Changing an antibody Fv against a DUF3006 domain-containing protein

The starting design is an antibody Fv modelled against a DUF3006 domain-containing protein from Nanoarchaeota, possibly one domain of the full protein. Structures and outcomes alike are computed, not measured, with each change's effect inferred from the predicted interface.

Target sequence: MYESFDYIKEGIIYGKIKNIMKDKVIIEISGKEYAFDKPVDINKLNLGDYVRFYMKNNNIIYIEKISQNLYENIKKILESLNE

Starting design: VH: QVQLVQSGAEVKKPGASVKVSCKASGYTFTKYAIHWVRQAPGQGLEWMGRIRPRSGDTKYAPRLQDRVTMTRDTSTSTVYMELSSLRSEDTAVYYCARIVSDFVYPESVWGQGTTVTVSS VL: DVVMTQSPLSLPVTLGQPASISCKSSQSLELLDGLTILNWFQQRPGQSPRRLIYKVFNLESGVPDRFSGSGSGTDFTLKISRVEAEDVGVYYCMQMSKDPHTFGQGTRLEIK

Computed backbone of the complex, before any changes:
């Protein structure tokens, strides 16, 4: 059972694709898996892809693949700032 | 709910030291940095530094680094800010704050402020 | 140190009208991938600061959507689409992209 992601009203989020279902995409964010309605361009993405996506009102407005290195470095910057 | 509660007002003479406490509750104390920010009467906000409660690691504003010390006690979920060699210019309200810019739990929580008055 | 310069420093506004506050940094605040740690705080008279906006344009939980943030690099803006009486106070930008973290001087918003 996947949680709904409703912590951010609008913004850029980074994650990893965990599953692509008929109507939903499952993205891991900060160690937890969340379900989102599939965006229009999901067919360019695969399981295990690292992604950067823009959310507004619980919907993915656009999403794109990024490198694992970029993802890990963004994660490190945020951890260093917040911890 | 996340809360930061600070110690009470202080009146000090120039040359003395002051130590302000900030007790955290409602979250895992060691997970997030605590910042200290001060505000002189009628003036803007000034960042003083931050402490990482897990490690005790600190970073101070260069202008204050020779006089400020931040510590924590994980057993009481409390951070402390000590300012030494006080001057009249150090008269201010001192705030502790948790300022998080994460994707999942972004939140800013501030203590109620502690008034420190330094007068001859 | 990154200097954050706000304008105007005093902002009298008629109720129901828009307001706009500028914040300019002396250095780019962009980190990797354009990540920019620029906050906006509101301080009502006699109160602790309250965050309105984080990471340039993200609205803090519980903040009305008449507040918005924008900008990139060195130029940032806070907007209030329709000023209400409860918006009286001082507004500060704060960058956390660089050490030491620094605030703007503040913008005092008043109803005229």
């Amino acid at each position: 059972m996947y949680e709904s992601f409703d912590y951010i009203k609008e913004g850029i989020i980074y994650g990893k694709i965990k599953n692509i279902m008929k109507d939903k995409v499952i993205i891991e964010i900060s160690g937890k898996e969340y379900a989102f309605d599939k965006p229009v361009d999901i067919n360019k993405l695969n399981l295990g892809d690292y992604v950067r996506f823009y959310m507004k009102n619980n919907n993915i407005i656009y999403i794109e693949k990024i490198s694992q290195n970029l993802y890990e470095n963004i994660k490190k910057i945020l951890e260093s700032l917040n911890e | 709910q996340v809360q930061l509660v600070q110690s009470g007002a202080e009146v000090k003479k120039p040359g003395a030291s002051v130590k302000v406490s900030c007790k955290a509750s409602g979250y895992t104390f060691t997970k997030y940095a605590i910042h200290w920010v001060r505000q002189a009467p009628g003036q803007g906000l000034e960042w003083m530094g931050r402490i990482r409660p897990r490690s005790g690691d600190t970073k101070y504003a260069p202008r204050l680094q020779d006089r400020v010390t931040m510590t924590r006690d994980t057993s009481t979920s409390t951070v402390y800010m000590e300012l030494s060699s006080l001057r009249s210019e150090d008269t201010a309200v001192y705030y502790c704050a948790r300022i998080v810019s994460d994707f999942v739990y972004p939140e800013s929580v501030w203590g109620q402020g502690t008034t420190v008055t330094v007068s001859s | 140190d990154v200097v954050m310069t706000q304008s105007p420093l005093s902002l009298p506004v008629t109720l129901g009208q828009p307001a706009s506050i500028s914040c300019k940094s002396s250095q780019s605040l962009e980190l990797l991938d354009g990540l920019t740690i620029l906050n906006w705080f509101q301080q009502r008279p006699g109160q602790s600061p309250r965050r309105l906006i984080y990471k340039v344009f993200n609205l803090e939980s519980g903040v009305p959507d008449r507040f918005s943030g924008s900008g990139s690099g060195t130029d940032f803006t806070l907007k209030i689409s329709r000023v209400e009486a409860e918006d009286v106070g001082v507004y500060y930008c704060m960058q956390m992209s660089k050490d030491p973290h620094t605030f703007g001087q503040g913008t005092r918003l008043e109803i005229k």

Residues are numbered sequentially along each chain, not by an antibody scheme. In CDR-L1, VL L32, L35 and I37 lie along a hydrophobic helical face of the target made of L70, I74, I77, L78 and L81. VL D33 forms a salt bridge with target R52 and a hydrogen bond with target Y14, while CDR-L2 meets the target strand from K9 to I12. VH Y32, A33, R52, V100 and S101 gather around the target's C-terminal end, from S80 to E83. In CDR-H3, VH F103 rests against target I13, Y14 and L78, and VH V104 and Y105 meet target Y7.

1. What does VH F103→D do in CDR-H3? It is predicted to improve binding, and this mutant becomes the working design. Of the ring's contacts with target I13, Y14 and L78, aspartate keeps only I13. Elsewhere, VL D33 trades its hydrogen bond to target Y14 for one from its own backbone to target R52. VL N58 leaves the target E10 backbone for I8 and G11, and VL L35 loses target L78. A small polar side chain may let the neighbouring loops settle more favorably, despite the lost packing.

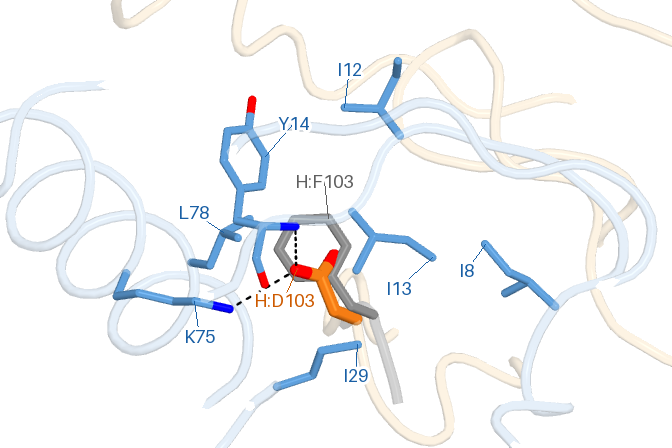
VH F103→D near target I13, Y14 and L78, with the old side chain gray, the new one orange and target residues blue. These views use one predicted model apiece and draw its polar contacts as dashes; a bond that most other predictions lack is treated as absent in the text.

2. How does VH D103→L fare at the same position? Predicted affinity is far lower, so aspartate stays. Leucine leans on target L78 instead of I13, VL D33 switches its hydrogen bond back to target Y14, and VL M96 loses target L81. Both phenylalanine and leucine reach L78 and both trail aspartate, which suggests that hydrophobic bulk here seats the Fv less well.

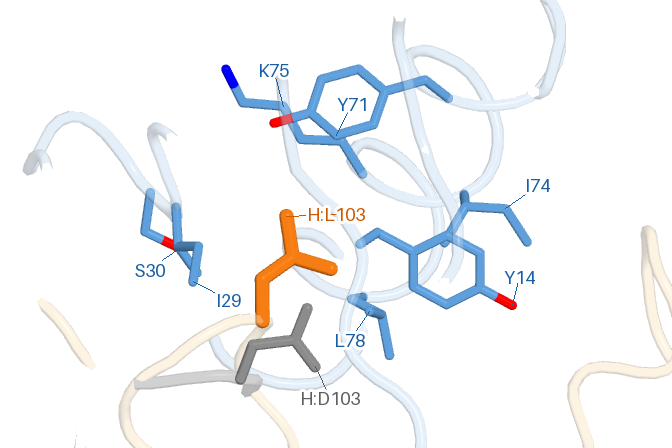
VH D103→L with target Y14, I74, K75 and L78.

3. What follows from VH K31→S in CDR-H1? The change is predicted to be tolerated, without a gain, and is not kept. Lysine and serine both only graze target N82 and E83, so length and charge probably matter little at this edge. VL L31 picks up a contact with target I77, to no evident benefit.

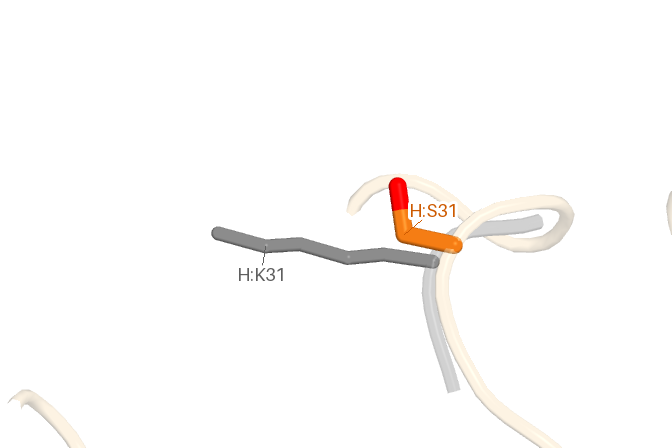
VH K31→S, with no target residue near enough to be drawn.

4. What happens with VL L35→D in CDR-L1? It is predicted to be severely damaging, and leucine is retained. Leucine sits against target I74 and I77, but the mutant cannot be placed reliably on the target, so its contacts are unknown. A likely explanation is that a carboxylate pays heavily for shedding water beside these nonpolar helix residues, which offer it no side-chain partner.

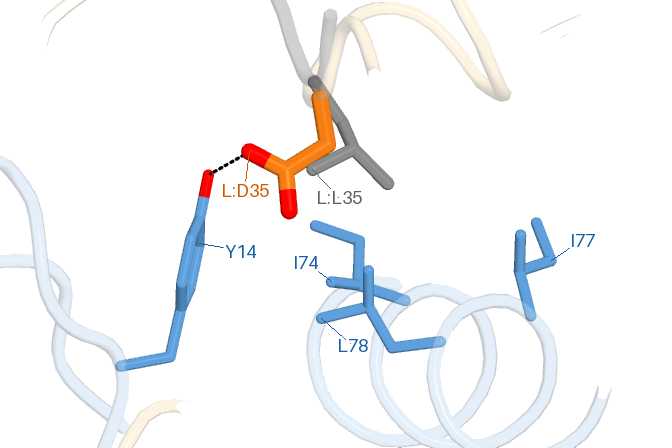
VL L35→D beside target Y14, I74, I77 and L78.

5. How does the design respond to VL N58→M in CDR-L2? The mutant is predicted to bind more weakly and is set aside. Asparagine touches target I8, G11 and I12 and hydrogen-bonds to the I12 backbone, whereas methionine keeps only I8 and G11. The backbone bonds from VL L59 to target K9 and E10 also disappear, and VL D33 swaps its backbone bond to target R52 for a bond to Y14. The amide seems to help align this loop with the target strand.

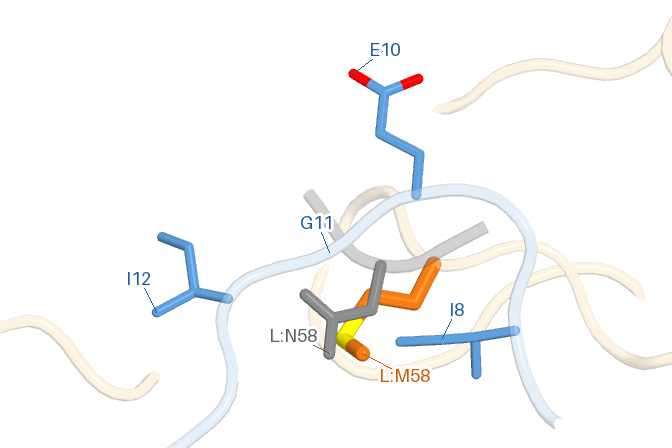
VL N58→M with target I8, E10, G11 and I12.

6. What is the effect of VH Y32→H in CDR-H1? Predicted affinity is about the same, and tyrosine stays. Tyrosine rests against target N82, while histidine hydrogen-bonds to that residue's backbone. New hydrogen bonds also link VH A33 to target E83 and VL G34 to target Y14, but VH P106 loses target Y7. These gains and losses may simply offset one another.

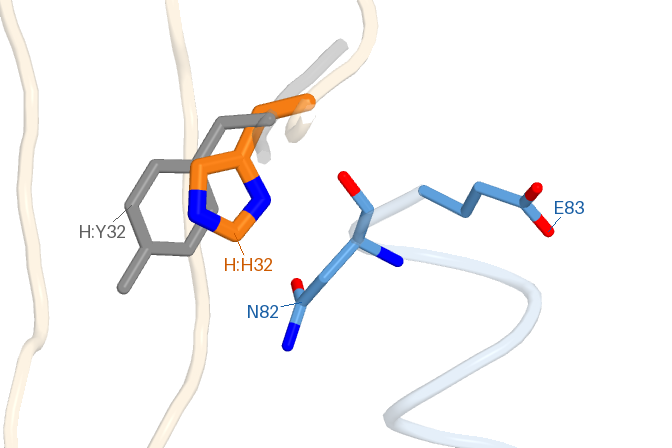
VH Y32→H next to target N82 and E83.

7. Where does VH D102→T, in CDR-H3, lead? It is predicted to impair binding and is dropped. Aspartate only brushes target S30 and N82, and threonine brushes N82 alone. Such faint contacts do not explain the loss, though aspartate might support the loop's shape or supply a useful charge.

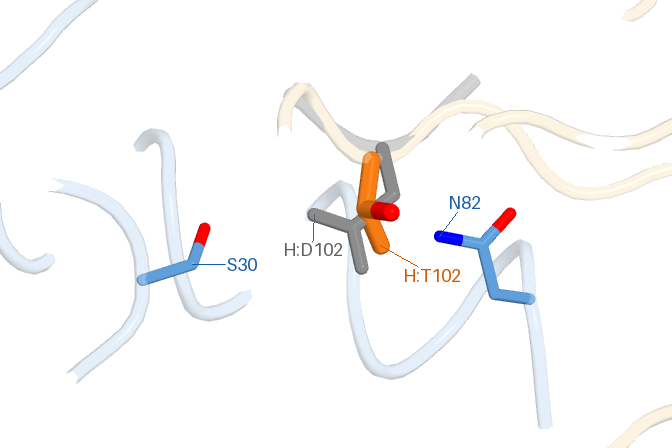
VH D102→T with target S30 and N82.

8. What comes of VH A33→S in CDR-H1? Predicted binding is essentially unchanged, so alanine remains. Both residues make a backbone-to-backbone hydrogen bond with target N82, and serine adds a bond to the target E83 backbone. That extra bond may only repay the cost of taking the hydroxyl out of water.

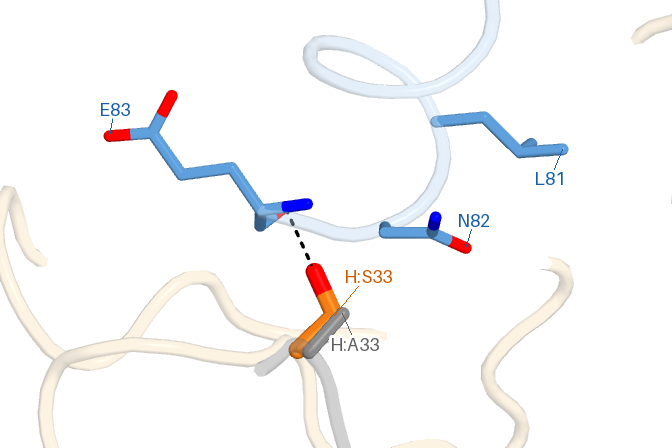
VH A33→S beside target L81, N82 and E83.

9. How does VL M96→I in CDR-L3 compare? It is predicted to be tolerated, but brings no advantage and is not adopted. Methionine lies against target L81, which the shorter, branched isoleucine scarcely reaches. VL G34 meanwhile gains a backbone hydrogen bond to target Y14. Close packing from this position appears not to be essential.

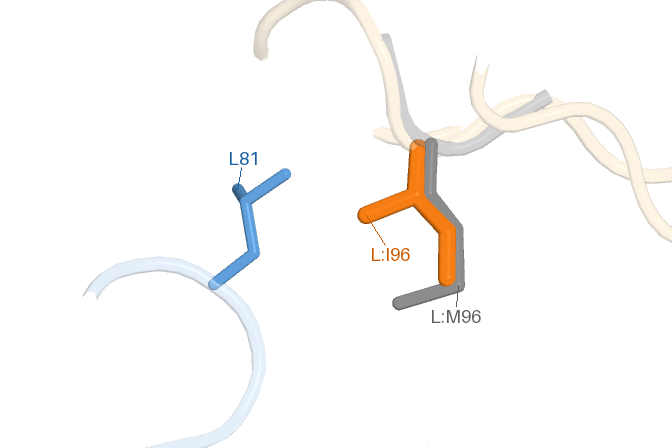
VL M96→I near target L81.

10. What does VH S101→H do in CDR-H3? The mutant is predicted to bind more tightly and becomes the working design, carrying VH F103→D + VH S101→H. Histidine preserves serine's backbone hydrogen bond to target N82 and adds packing against target L81. VL L31 gains target I77, while VH V100 and P106 lose target N82 and Y7, respectively. The ring plausibly helps by covering helix surface that serine is too small to reach.

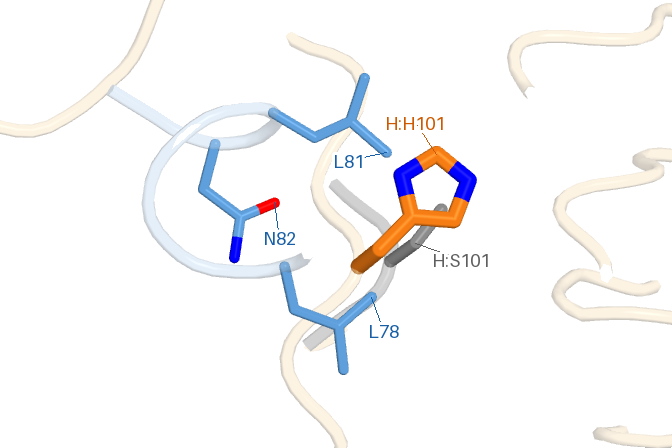
VH S101→H with target L78, L81 and N82.

11. What happens with VL L59→I in CDR-L2? Predicted affinity holds level, and leucine is kept. Side-chain packing moves from target K9 to E10, and VL D65 gains a salt bridge with K9. The backbone-to-backbone bonds to both target residues survive, suggesting that this pairing matters more than the side chain's branching.

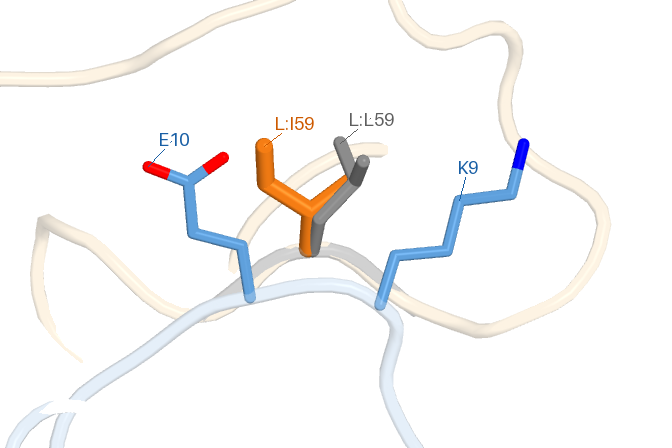
VL L59→I alongside target K9 and E10.

12. How does VH A33→S fare now that VH H101 is present? Again it is predicted to be neutral, and it is not carried forward. As before, the backbone bond with target N82 persists and serine adds a bond to the target E83 backbone. The histidine does not seem to make that addition more valuable.

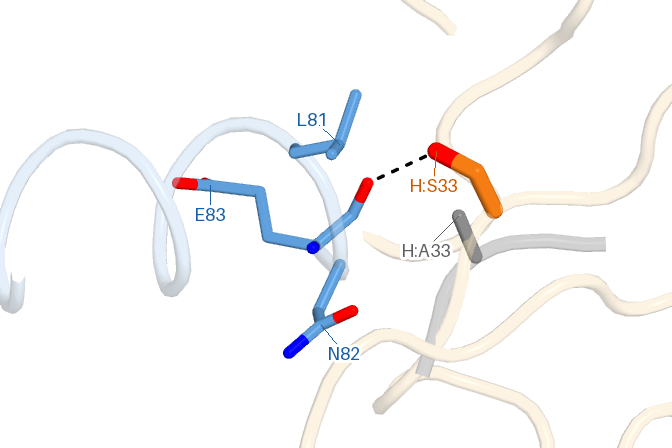
VH A33→S with target L81, N82 and E83.

13. And what of VH D103→L in this newer background? It is predicted to impair binding greatly, so aspartate stays. Aspartate now only skims target F5, Y7, I8 and I12 to Y14. Leucine presses against target Y14 and L78, and VL N58 loses target I8. This time the bonds of VL D33 do not switch, so that switch cannot be the whole explanation. Hydrophobic bulk directed toward L78 is the recurring feature and the likelier culprit.

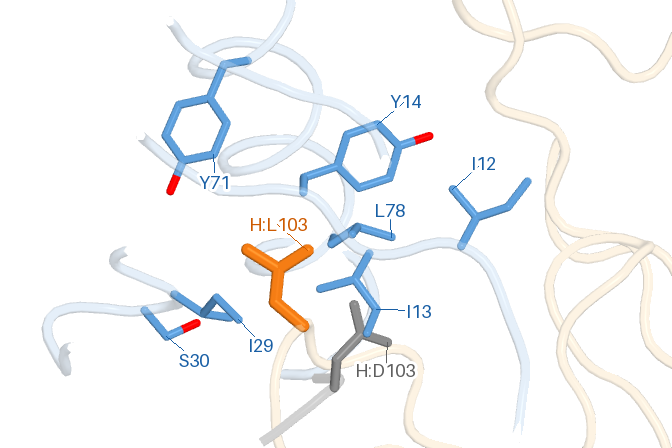
VH D103→L among target I12, I13, Y14 and L78.

14. What follows from VH Y32→W? The mutant is predicted to bind about as tightly as the working design, which keeps tyrosine. Tryptophan lies against target N82 just as tyrosine does and finds no new partner. With histidine also accepted earlier, this site appears indifferent to ring size.

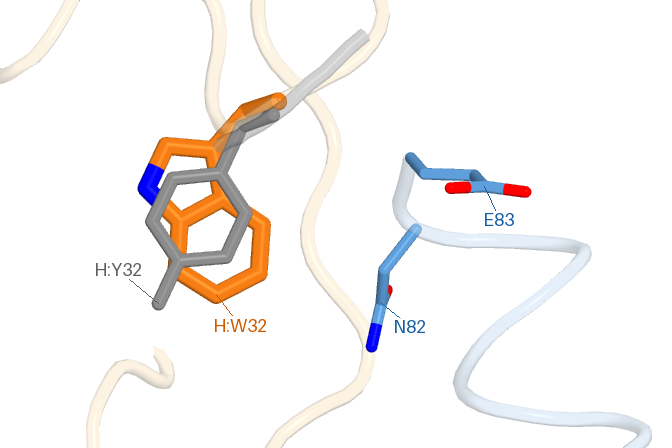
VH Y32→W near target N82 and E83.

15. What is the effect of VL M96→L? Predicted affinity hardly moves, and methionine remains. Leucine maintains the contact with target L81. Elsewhere, VH D102 shifts its hydrogen bond from target S30 to N82, and VH P106 loses target I8. All three nonpolar side chains tried here seem adequate neighbours for L81.

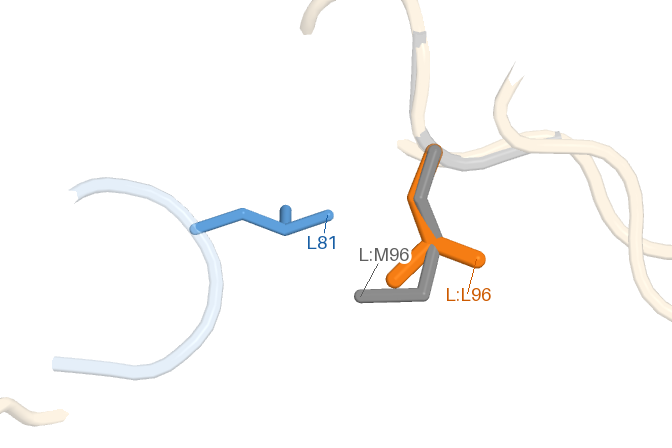
VL M96→L beside target L81.

16. How does the design respond to VH A33→K? The change is predicted to be tolerated, with no gain, and is left out. Lysine retains the backbone bond with target N82, hydrogen-bonds to the S80 and L81 backbones, and lies against L81 and E83. However, VH R52 loses its bonds to target S80, and VH P106 loses target I8. Lysine may largely be taking over work that the arginine already does.

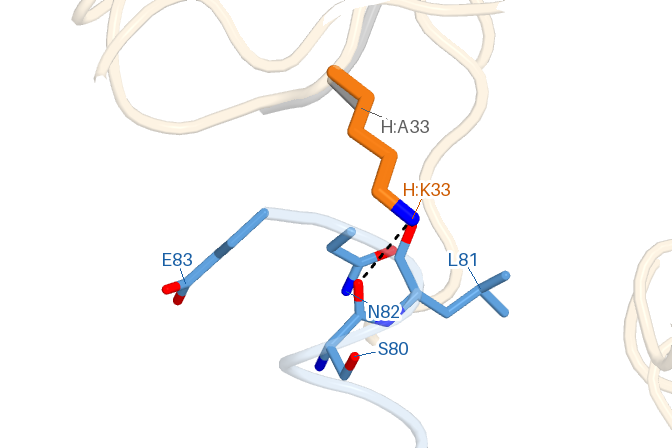
VH A33→K with target S80, L81, N82 and E83.

17. What comes of VL I37→F in CDR-L1? Predicted affinity is lower, so isoleucine stays. Isoleucine meets only target L81, whereas phenylalanine spreads over I77, L78 and L81. Yet VL L31 loses target I77, and VL D33 exchanges its backbone bond to target R52 for a bond to Y14. The ring suits the helix chemically, but its size probably nudges the rest of the loop out of place.

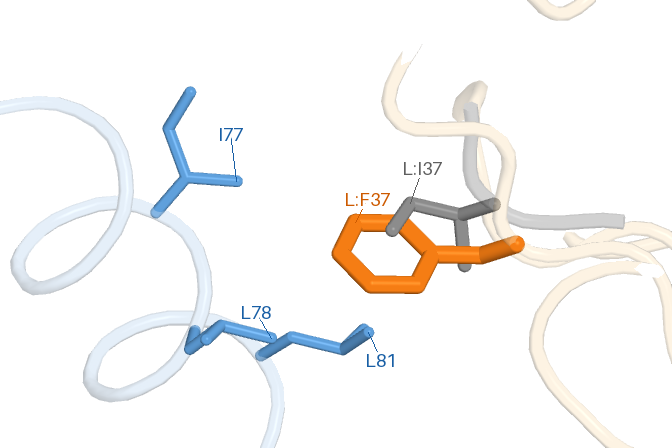
VL I37→F near target I77, L78 and L81.

18. What does VL E60→V do in CDR-L2? It is predicted to be advantageous and joins the working design. Glutamate has no consistent contact with the target, and valine only grazes target Y7, I8 and K9. Elsewhere, VH V100, VH P106 and VL L35 regain target N82, Y7 and L78, respectively, while VH V104 loses target I29. Valine's own contacts explain little, so the benefit may be indirect, perhaps from removing a charge at the rim of the interface.

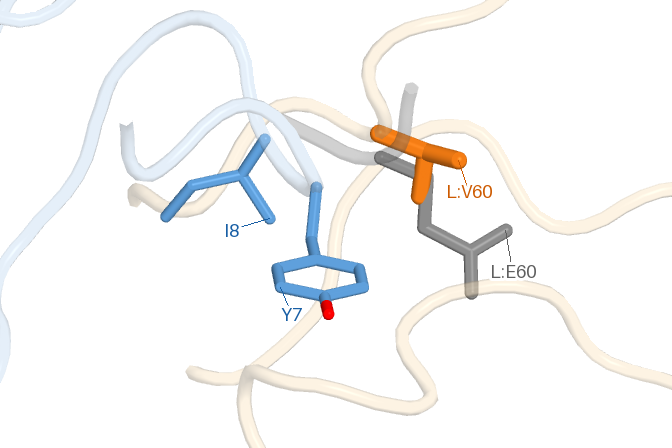
VL E60→V next to target Y7 and I8.

The best design overall carries VH F103→D + VH S101→H + VL E60→V. It is predicted to bind far more tightly than the starting design, and its interface is modelled with confidence.

Final design: VH: QVQLVQSGAEVKKPGASVKVSCKASGYTFTKYAIHWVRQAPGQGLEWMGRIRPRSGDTKYAPRLQDRVTMTRDTSTSTVYMELSSLRSEDTAVYYCARIVHDDVYPESVWGQGTTVTVSS VL: DVVMTQSPLSLPVTLGQPASISCKSSQSLELLDGLTILNWFQQRPGQSPRRLIYKVFNLVSGVPDRFSGSGSGTDFTLKISRVEAEDVGVYYCMQMSKDPHTFGQGTRLEIK

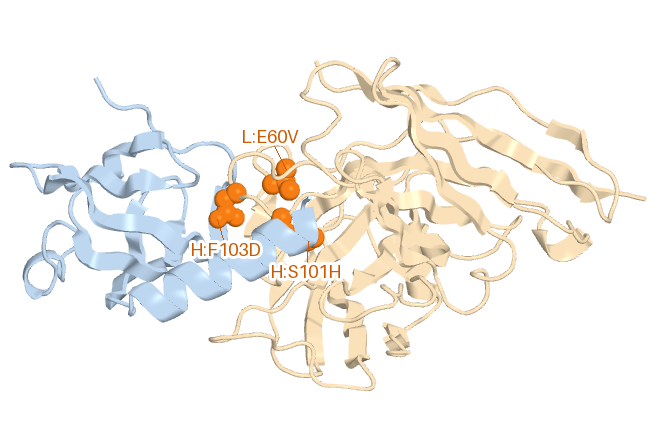
The whole final complex, with the target pale blue, the binder pale orange and the side chains that differ from the start as orange spheres.

The predictions favor a binder that holds three parts of this target. The helical face from L70 to L81 suits the aliphatic side chains of VL L31, L32, L35 and I37, with methionine, leucine or isoleucine at VL 96 and histidine preferred to serine at VH 101. The target stretch from Y7 to I12 suits backbone pairing with VL L59 and S61, supported by asparagine at VL 58 and with valine preferred to glutamate at VL 60. The target's C-terminal end is held by VH R52 and the backbones of VH 33 and 101, while the side chains tried at VH 31 to 33 make little difference. In CDR-H3, aspartate is favored at both VH 102 and 103, despite modest direct contact.

The predictions weigh most heavily against leucine at VH 103 and aspartate at VL 35. They also disfavor phenylalanine at VH 103 or VL 37, methionine at VL 58 and threonine at VH 102. Extra contacts alone do not reliably raise predicted affinity, so each side chain is best judged together with what its neighbours gain or lose.